The starting design is a 94-residue minibinder modelled against an ABM domain-containing protein from Pseudomonadota. All structures and effects on binding here come from prediction, not laboratory tests.

Target: MTEKDAMMITLISRWELLDGCPLDLKQALDGLAERVREKEPDTWMYMVHLQAPAPLDADNNPIEPPLPAIPLAQQTEVTFVEIYKDESAFSRHVKGSVFQSFLKEYSHYFKQDPARPGWPATLNTTLARVSGVVRDAACRT

Starting design: LSVEEIIELGRERLKEIFRRHGVDYDPENDDVEFDYALWAIDLDTGIGYMLGPLREEEVEKLTEEDLEEIAELLRKYGIKRVEVKPIPIEELAQ

This is the structural model for those sequences.
Amino acid sequence: MTEKDAMMITLISRWELLDGCPLDLKQALDGLAERVREKEPDTWMYMVHLQAPAPLDADNNPIEPPLPAIPLAQQTEVTFVEIYKDESAFSRHVKGSVFQSFLKEYSHYFKQDPARPGWPATLNTTLARVSGVVRDAACRT
Amino acid sequence: LSVEEIIELGRERLKEIFRRHGVDYDPENDDVEFDYALWAIDLDTGIGYMLGPLREEEVEKLTEEDLEEIAELLRKYGIKRVEVKPIPIEELAQ
């Protein structure tokens, strides 16, 4: 493992919503990854998720017909899956205008850490990649 | 006024304060890294609202009187118990 590989950061970040996902927040989330793509070349992956219903039944077969999307008013969590080139790239994202503008306009839609008012009470998981594959199709919406 | 409208008044007052100090404040600047963010914390609810991100040089220009000017504005319009303070971004990113 090279020094650069050891510094790469993979992160799953979960942000709890206070009261569903209002439409203006949804629109901001829809646009957030494109702003990251435009401004942050060293953020290697940035994927924004709402909750989705189960795709498979208890026997691991596709549910037919597929369950409907969870309504915005019933959403409880936004999940980010992120890869940064290194610690400096992660720091630049956190201190950068894309993330800070998002916090400025939308942080109060999320549960905040009582010890750090203003900051979303996130559940972060830092991951070390063991192996992987990504197909071009995974980047399509 | 809604809380969002009150906070926007605070954001405009922050811009006014920087203009009075001769500071070219650009919270939308895509080419800089910010070191702090200025928060308005509603002490009754515990909810924080960001007034704007700040570079360290911008924080150095804000006086206690400037912060209280913003806090008094927010109280006047309905956030009765509010604290306005800059918080380092790195303390929050943990």
């Amino acid at each position: 493992m090279t020094e650069k590989d050891a510094m790469m950061i993979t992160l799953i970040s979960r942000w709890e919503l206070l009261d569903g996902c209002p439409l203006d927040l949804k629109q901001a989330l829809d646009g957030l990854a494109e702003r990251v793509r435009e401004k942050e070349p060293d953020t290697w992956m940035y994927m924004v998720h709402l909750q989705a219903p189960a795709p498979l039944d208890a026997d691991n077969n596709p549910i037919e017909p597929p369950l409907p999307a969870i309504p915005l008013a019933q959403q409880t969590e936004v999940t980010f899956v992120e890869i940064y080139k290194d610690e400096s790239a992660f720091s630049r994202h956190v201190k950068g205008s894309v993330f800070q503008s998002f916090l400025k306009e939308y942080s109060h839609y999320f549960k905040q850490d009582p010890a750090r008012p203003g900051w979303p009470a996130t559940l972060n998981t830092t991951l070390a990649r063991v192996s992987g594959v990504v197909r071009d199709a995974a980047c399509r919406t | 006024l809604s809380v969002e409208e009150i906070i926007e008044l605070g954001r405009e007052r922050l811009k006014e304060i920087f203009r009075r100090h001769g500071v070219d404040y650009d919270p939308e600047n895509d080419d800089v890294e910010f070191d702090y963010a200025l928060w308005a914390i509603d002490l009754d609810t515990g909810i924080g609202y960001m007034l704007g991100p700040l570079r360290e040089e911008e924080v150095e220009k804000l006086t206690e009187e400037d912060l209280e000017e913003i806090a008094e504005l927010l109280r006047k319009y309905g956030i009765k118990r509010v604290e306005v303070k800059p918080i380092p971004i790195e303390e929050l990113a943990q």

The binder's second strand, including Y49, M50 and P53, lies along the target's Q100–H108 helical stretch, while W39 and I41 on its first strand meet the target's P117–G118 loop. Binder R11, E28 and D30 form salt bridges with target E105, K104 and K39, respectively, and L92 rests on target W119. Each variant is compared with the template, the best design so far. Residues are the binder's unless marked as the target's.

How does W39→L/I47→Y/G48→S affect binding strength?

Result: Predicted strength falls sharply, with no reliable pose. In the template, W39 rests on target G118, I47 grazes target H108 and Q112, and the G48 backbone hydrogen-bonds to that Q112. No single strand mutation can be blamed.

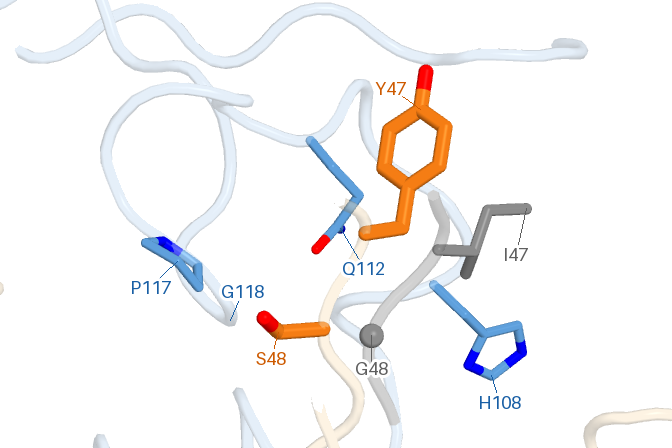
G48→S and I47→Y near target H108, Q112, P117 and G118, with old side chains gray, new ones orange and target residues blue. Each close-up shows one of several predicted models, with close polar atoms joined by dashes; some don't hold up in repeat predictions, and the text doesn't count them.

With D30→S, how would the binder fare against the template?

Result: Likely far worse. Loop residue D30 pairs with target K39 and hydrogen-bonds to target S97. Serine lacks the charge, which may explain why the model cannot place the variant confidently.

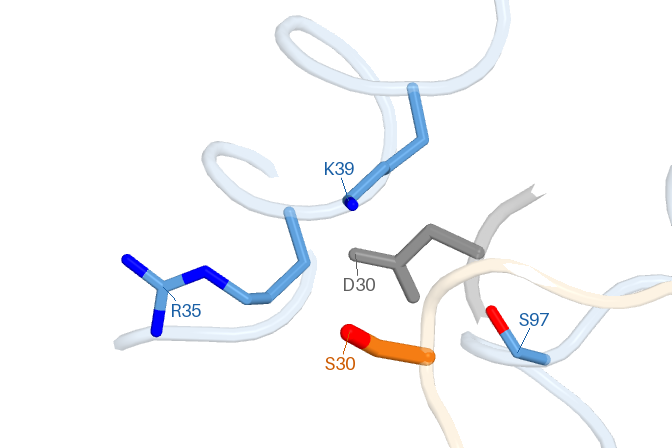
D30→S beside target R35, K39 and S97.

What does P53→Y do to binding?

Result: It greatly weakens predicted binding, leaving the pose uncertain. P53, on the second strand, sits against target Q100, where a bulky tyrosine may not fit.

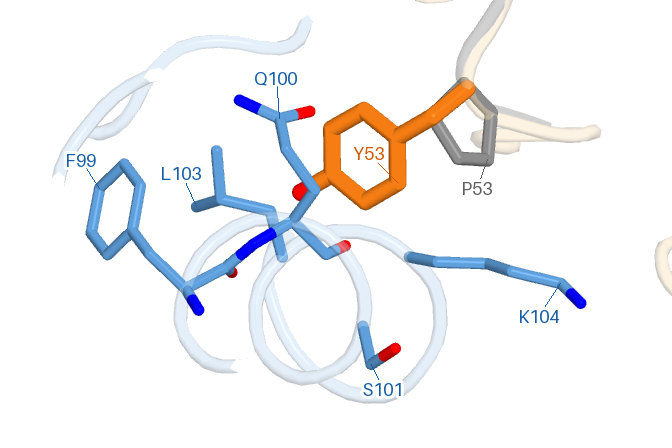
P53→Y overlaid on the earlier pose, near target Q100, S101 and K104.

Predict the effect of Y49→F/M50→F/L92→D on complex formation.

Result: It is predicted to be strongly disfavoured, and no dependable pose emerges. Y49 contacts target H108, M50 target L103 and K104, and L92 target W119. Lost hydroxyl, added bulk or charge against an aromatic ring could each contribute.

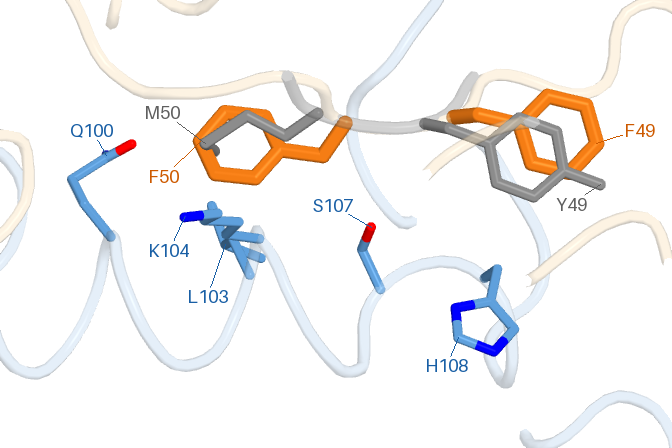
M50→F and Y49→F near target L103, K104 and H108.

Identify the impact of G48→E on binding strength.

Result: Computed strength drops steeply, without a credible pose. Glycine's backbone bonds to target Q112, and such a close approach may leave little room for a side chain.

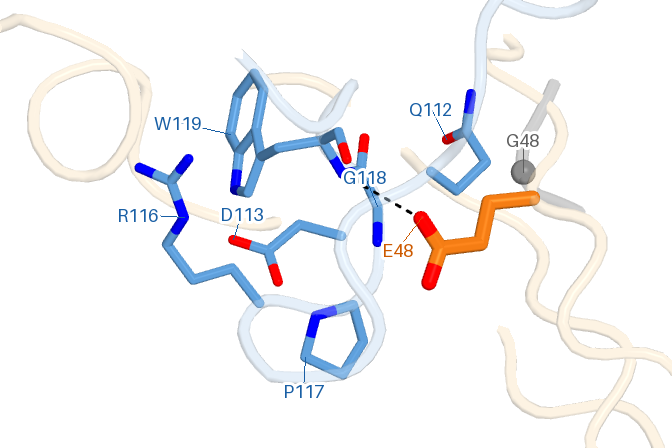
G48→E near target Q112, D113 and P117.

Were the binder to carry D30→E/M50→R/L92→F, how would it compare?

Result: Likely much worse, with its placement unresolved. Glutamate keeps the charge that pairs with target K39 but is longer, arginine brings like charge toward target K104, and phenylalanine replaces the leucine on target W119. Their effects cannot be separated.

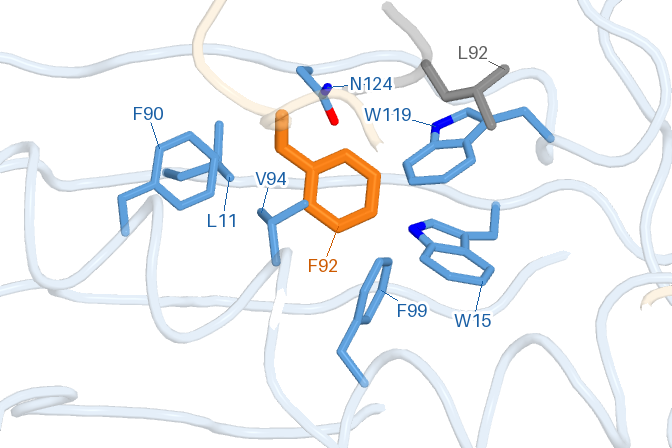
L92→F overlaid on the earlier pose, near target V94, F99 and W119.

What does I87→R/L92→M/A93→P do to binding?

Result: It strengthens predicted binding, and this variant becomes the template. On the third strand, I87 only grazed target P117, whereas arginine hydrogen-bonds to that residue's backbone and lies against target R116. M92 gives up leucine's backbone bonds to target R116 and W119, and both it and P93 touch the target only lightly. W39 and I89 gain contact with target W119. The credit belongs to the set.

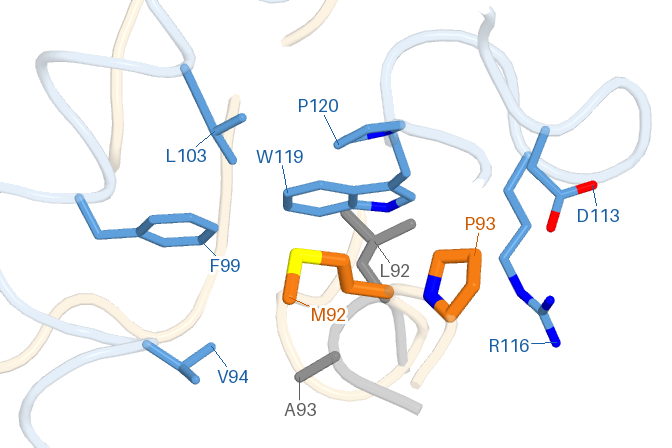
L92→M and A93→P near target V94, R116 and W119.

How does V59→H affect complex formation?

Result: Formation is predicted to be favoured, and H59 is carried forward. Neither residue at this second-helix position steadily touches the target, so direct contacts do not explain the gain. Elsewhere, R87 replaces I89 against target W119, E90 pairs with target K95, and Q94 meets target F90.

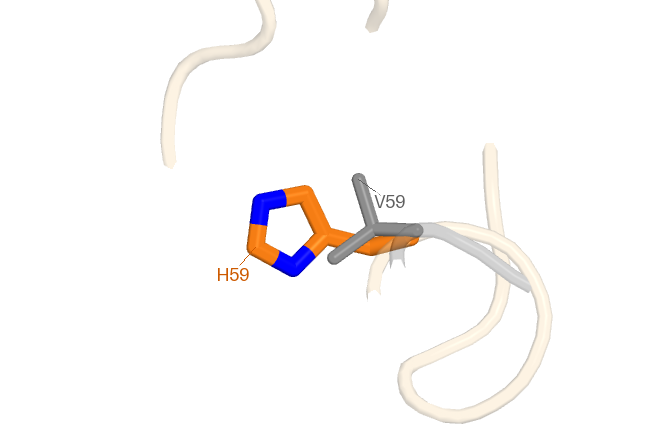
V59→H, with no target residue close enough to draw.

Identify the impact of D30→W/E91→Q/M92→L on binding strength.

Result: Predicted strength decreases greatly, and no trustworthy pose remains. Tryptophan removes the charge facing target K39, a plausible cause given D30→S. However, M92 now nestles against target F99, L103 and W119, and E91 brushes target R116 and W119, so those mutations may also matter.

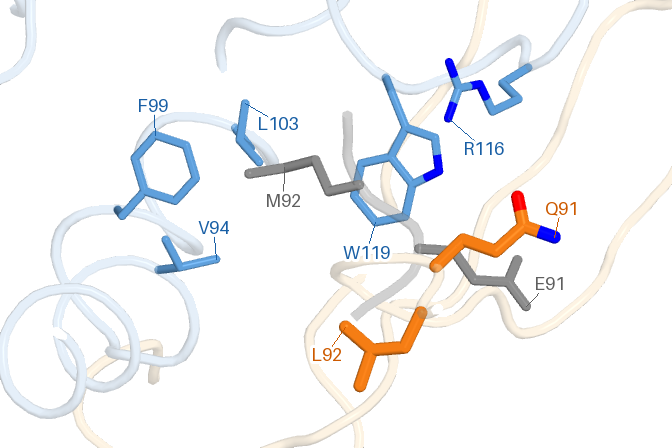
M92→L and E91→Q overlaid on the earlier pose, near target F99, L103, R116 and W119.

How would a binder carrying I89→Y fare against the template?

Result: Likely far worse, with no convincing pose. Loop residue I89 fits against target V94 and Q100, a site that may be too tight for tyrosine.

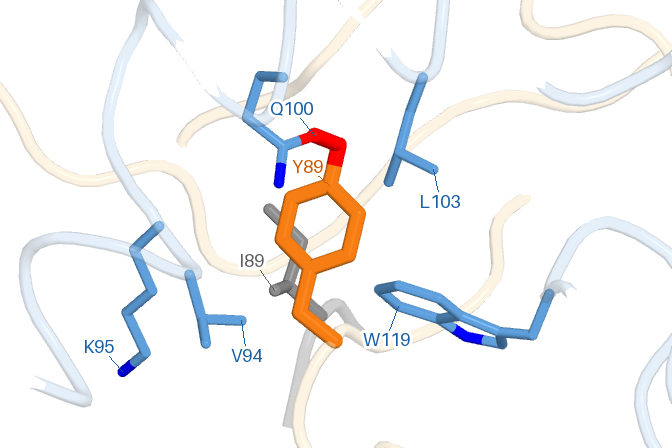
I89→Y near target V94, Q100 and W119.

What does E91→Y do to binding?

Result: It weakens predicted binding. Glutamate skims target R116 and W119, while tyrosine lies on target F90 and V94. E90 switches from target K95 to R116, and I89 regains target W119, but R87 leaves that ring and M92 leaves target F99. The new aromatic contact apparently does not repay the rearrangement.

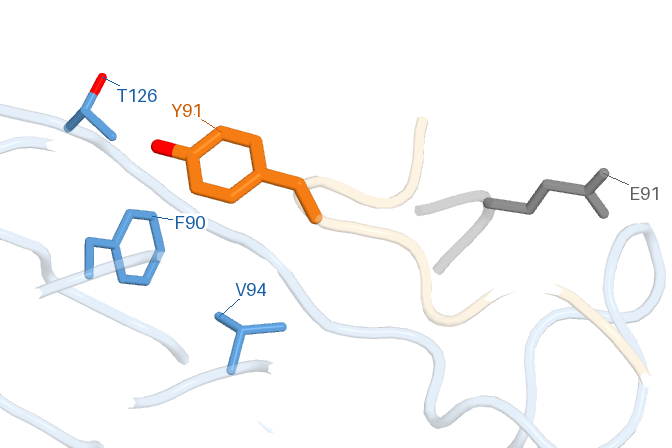
E91→Y near target F90, V94 and T126, with the old binder overlaid on the new pose.

Predict the effect of E33→L/E90→Q/E91→R on complex formation.

Result: It is predicted to be heavily disfavoured. L33 keeps glutamate's contacts with target R92 and K95, Q90 trades a salt bridge with target K95 for a hydrogen bond to target R116, and R91 pairs with target E87. The pose shifts, pulling W39, I47 and M92 off target S107, H108 and W119, respectively. Removing acids near a basic surface may contribute.

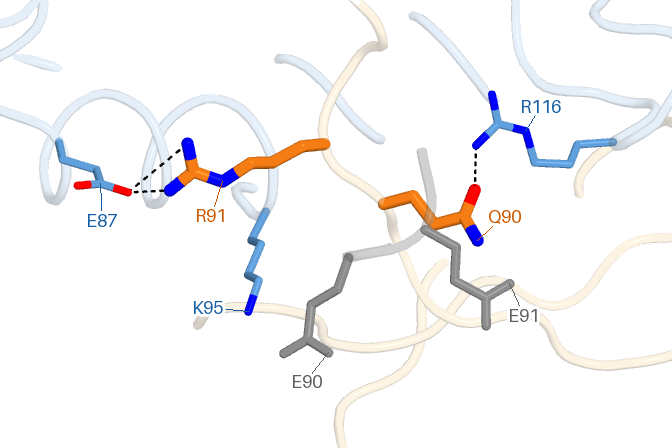
E90→Q and E91→R near target E87, K95 and R116.

How does G48→A/E83→K/P93→E affect binding strength?

Result: Modelled strength falls sharply. A48 keeps the backbone bond to target Q112, and position 83 makes no steady contact either way. E93 loses proline's packing on target R116 and W119, W39 and R87 also leave that tryptophan, and E90 parts from target K95. Loosening around target W119 is a possible cause, though no mutation is isolated.

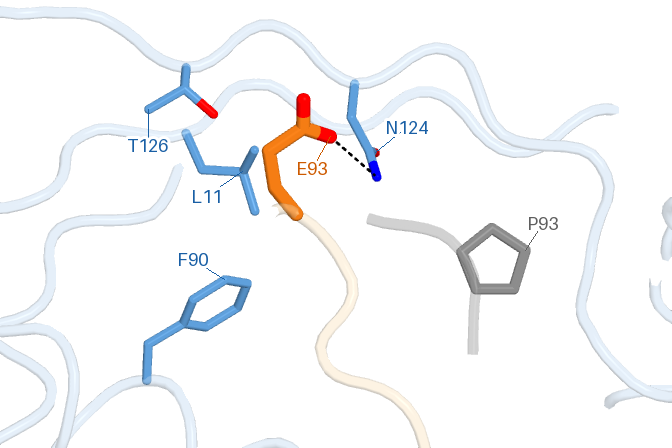
P93→E near target F90, N124 and T126, with the old binder overlaid on the new pose.

Were the binder to carry F34→S, how would it compare?

Result: Likely much worse, and the model finds no reliable placement. F34 rests on target S97 and bonds backbone to backbone with target K95. Serine could make that bond too, suggesting that the ring holds this loop in position.

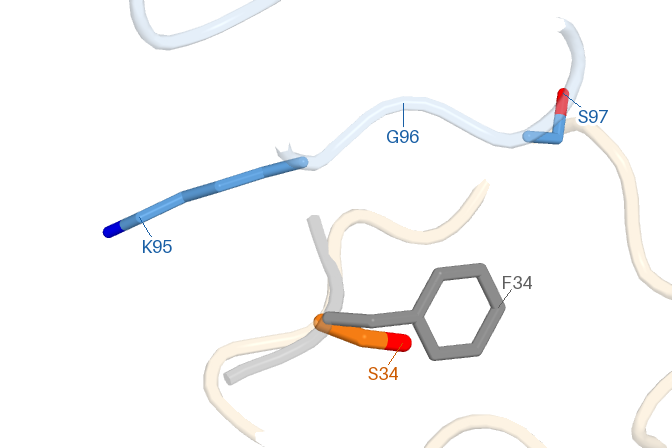
F34→S beside target K95, G96 and S97.

What does E33→W do to binding?

Result: It greatly weakens predicted binding. E33 lies against target R92 and K95, but tryptophan keeps only the arginine contact. A flexible acid probably suits this basic patch better than a large, neutral ring.

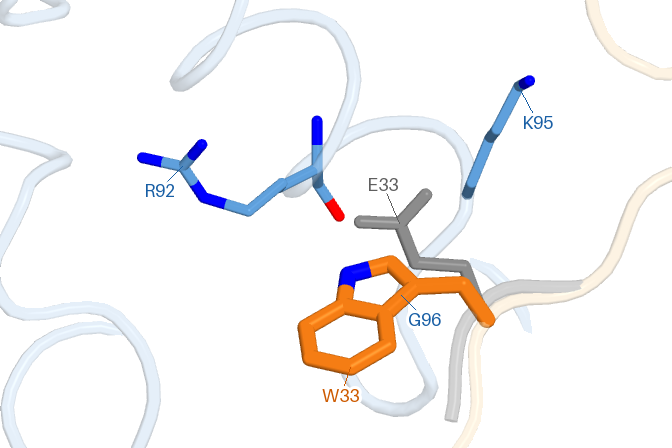
E33→W beside target R92, K95 and G96.

Predict the effect of R11→S on complex formation.

Result: It is predicted to be strongly disfavoured. From the first helix, R11 pairs with target E105 and hydrogen-bonds to the backbone of target K104, which serine hardly reaches. V3 gains target H108, but E28, W39 and I47 lose target K104, S107 and H108, respectively. Arginine seems to steady the neighbouring contacts.

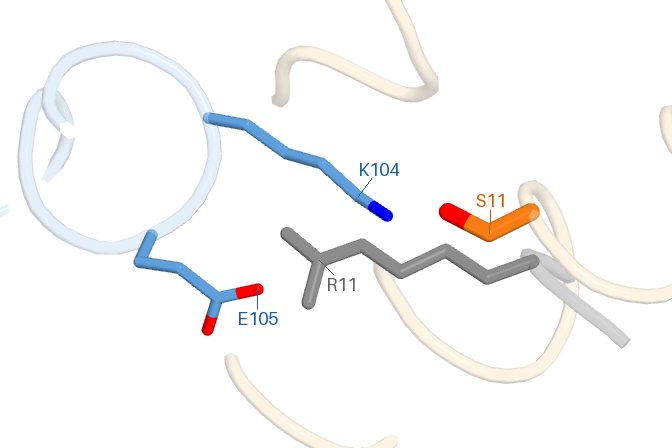
R11→S beside target K104 and E105.

Identify the impact of W39→F on binding strength.

Result: Predicted strength increases, making this the template. Phenylalanine gives up target S107 but keeps target G118 and W119. A37 and I89 join it on that tryptophan, and E91 meets target R116, although E33, E90 and P93 lose contact with target R92, K95 and R116, respectively. The smaller ring may let the target loop settle closer.

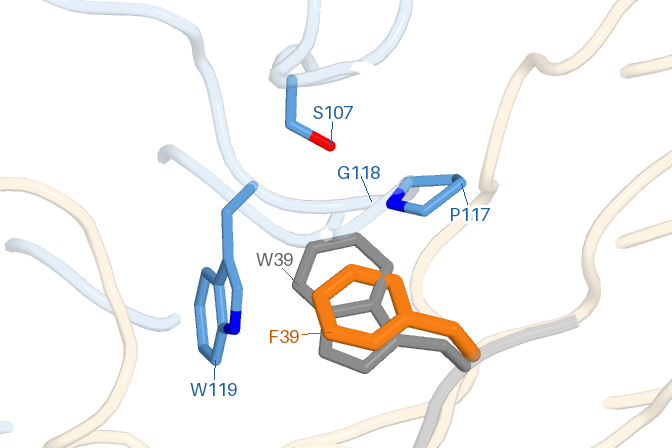
W39→F near target S107, G118 and W119.

With D30→Y/F34→D/Q94→V, how would the binder fare against the template?

Result: Likely far worse, with no well-defined pose. The variant removes both the acid facing target K39 and the ring on target S97, each costly to lose in earlier variants. Q94 bonds to target N124 through its backbone, and valine's own effect is unknown.

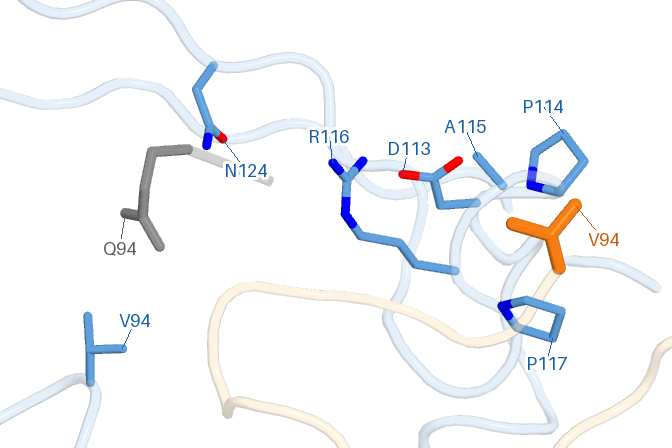
Q94→V overlaid on the earlier pose, near target D113, R116 and N124.

What does R87→V do to binding?

Result: It weakens predicted binding. Valine still touches target W119 but loses target R116 and the hydrogen bond to the backbone of target P117. E33 regains target R92, while E91 comes away from target R116 and W119. Arginine's reach and polar tip appear useful here.

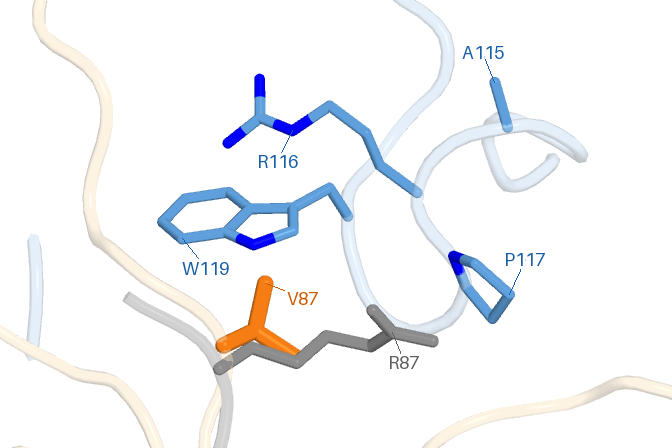
R87→V near target R116, P117 and W119.

The best design overall carries W39→F/V59→H/I87→R/L92→M/A93→P. It is predicted to bind far better than the start, with a confidently modelled interface.

Final design: LSVEEIIELGRERLKEIFRRHGVDYDPENDDVEFDYALFAIDLDTGIGYMLGPLREEEHEKLTEEDLEEIAELLRKYGIKRVEVKPRPIEEMPQ

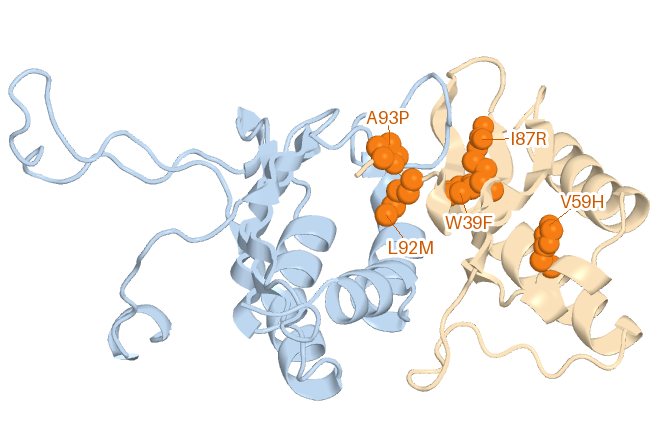
The final complex, with the target pale blue, the binder pale orange and side chains that differ from the start as orange spheres.

The predictions favour a binder that gathers around target W119, using F39 rather than tryptophan, supported by A37, I89 and the E91–M92–P93 loop, with R87 reaching the backbone of target P117. Along the target's helices, they favour a long basic residue at 11 for target E105, aspartate at 30 for target K39, glutamate at 33 near target K95 and an aromatic ring at 34 on target S97. Y49 and M50 also line the interface, though neither is tested alone, and H59 helps for reasons that remain unclear.

They favour keeping G48, P53 and I89 over the larger residues tried. The mutations to avoid are those that strip the charge from 11 or 30, shorten 34 or 87, or put large rings at 33, 53, 89 or 91.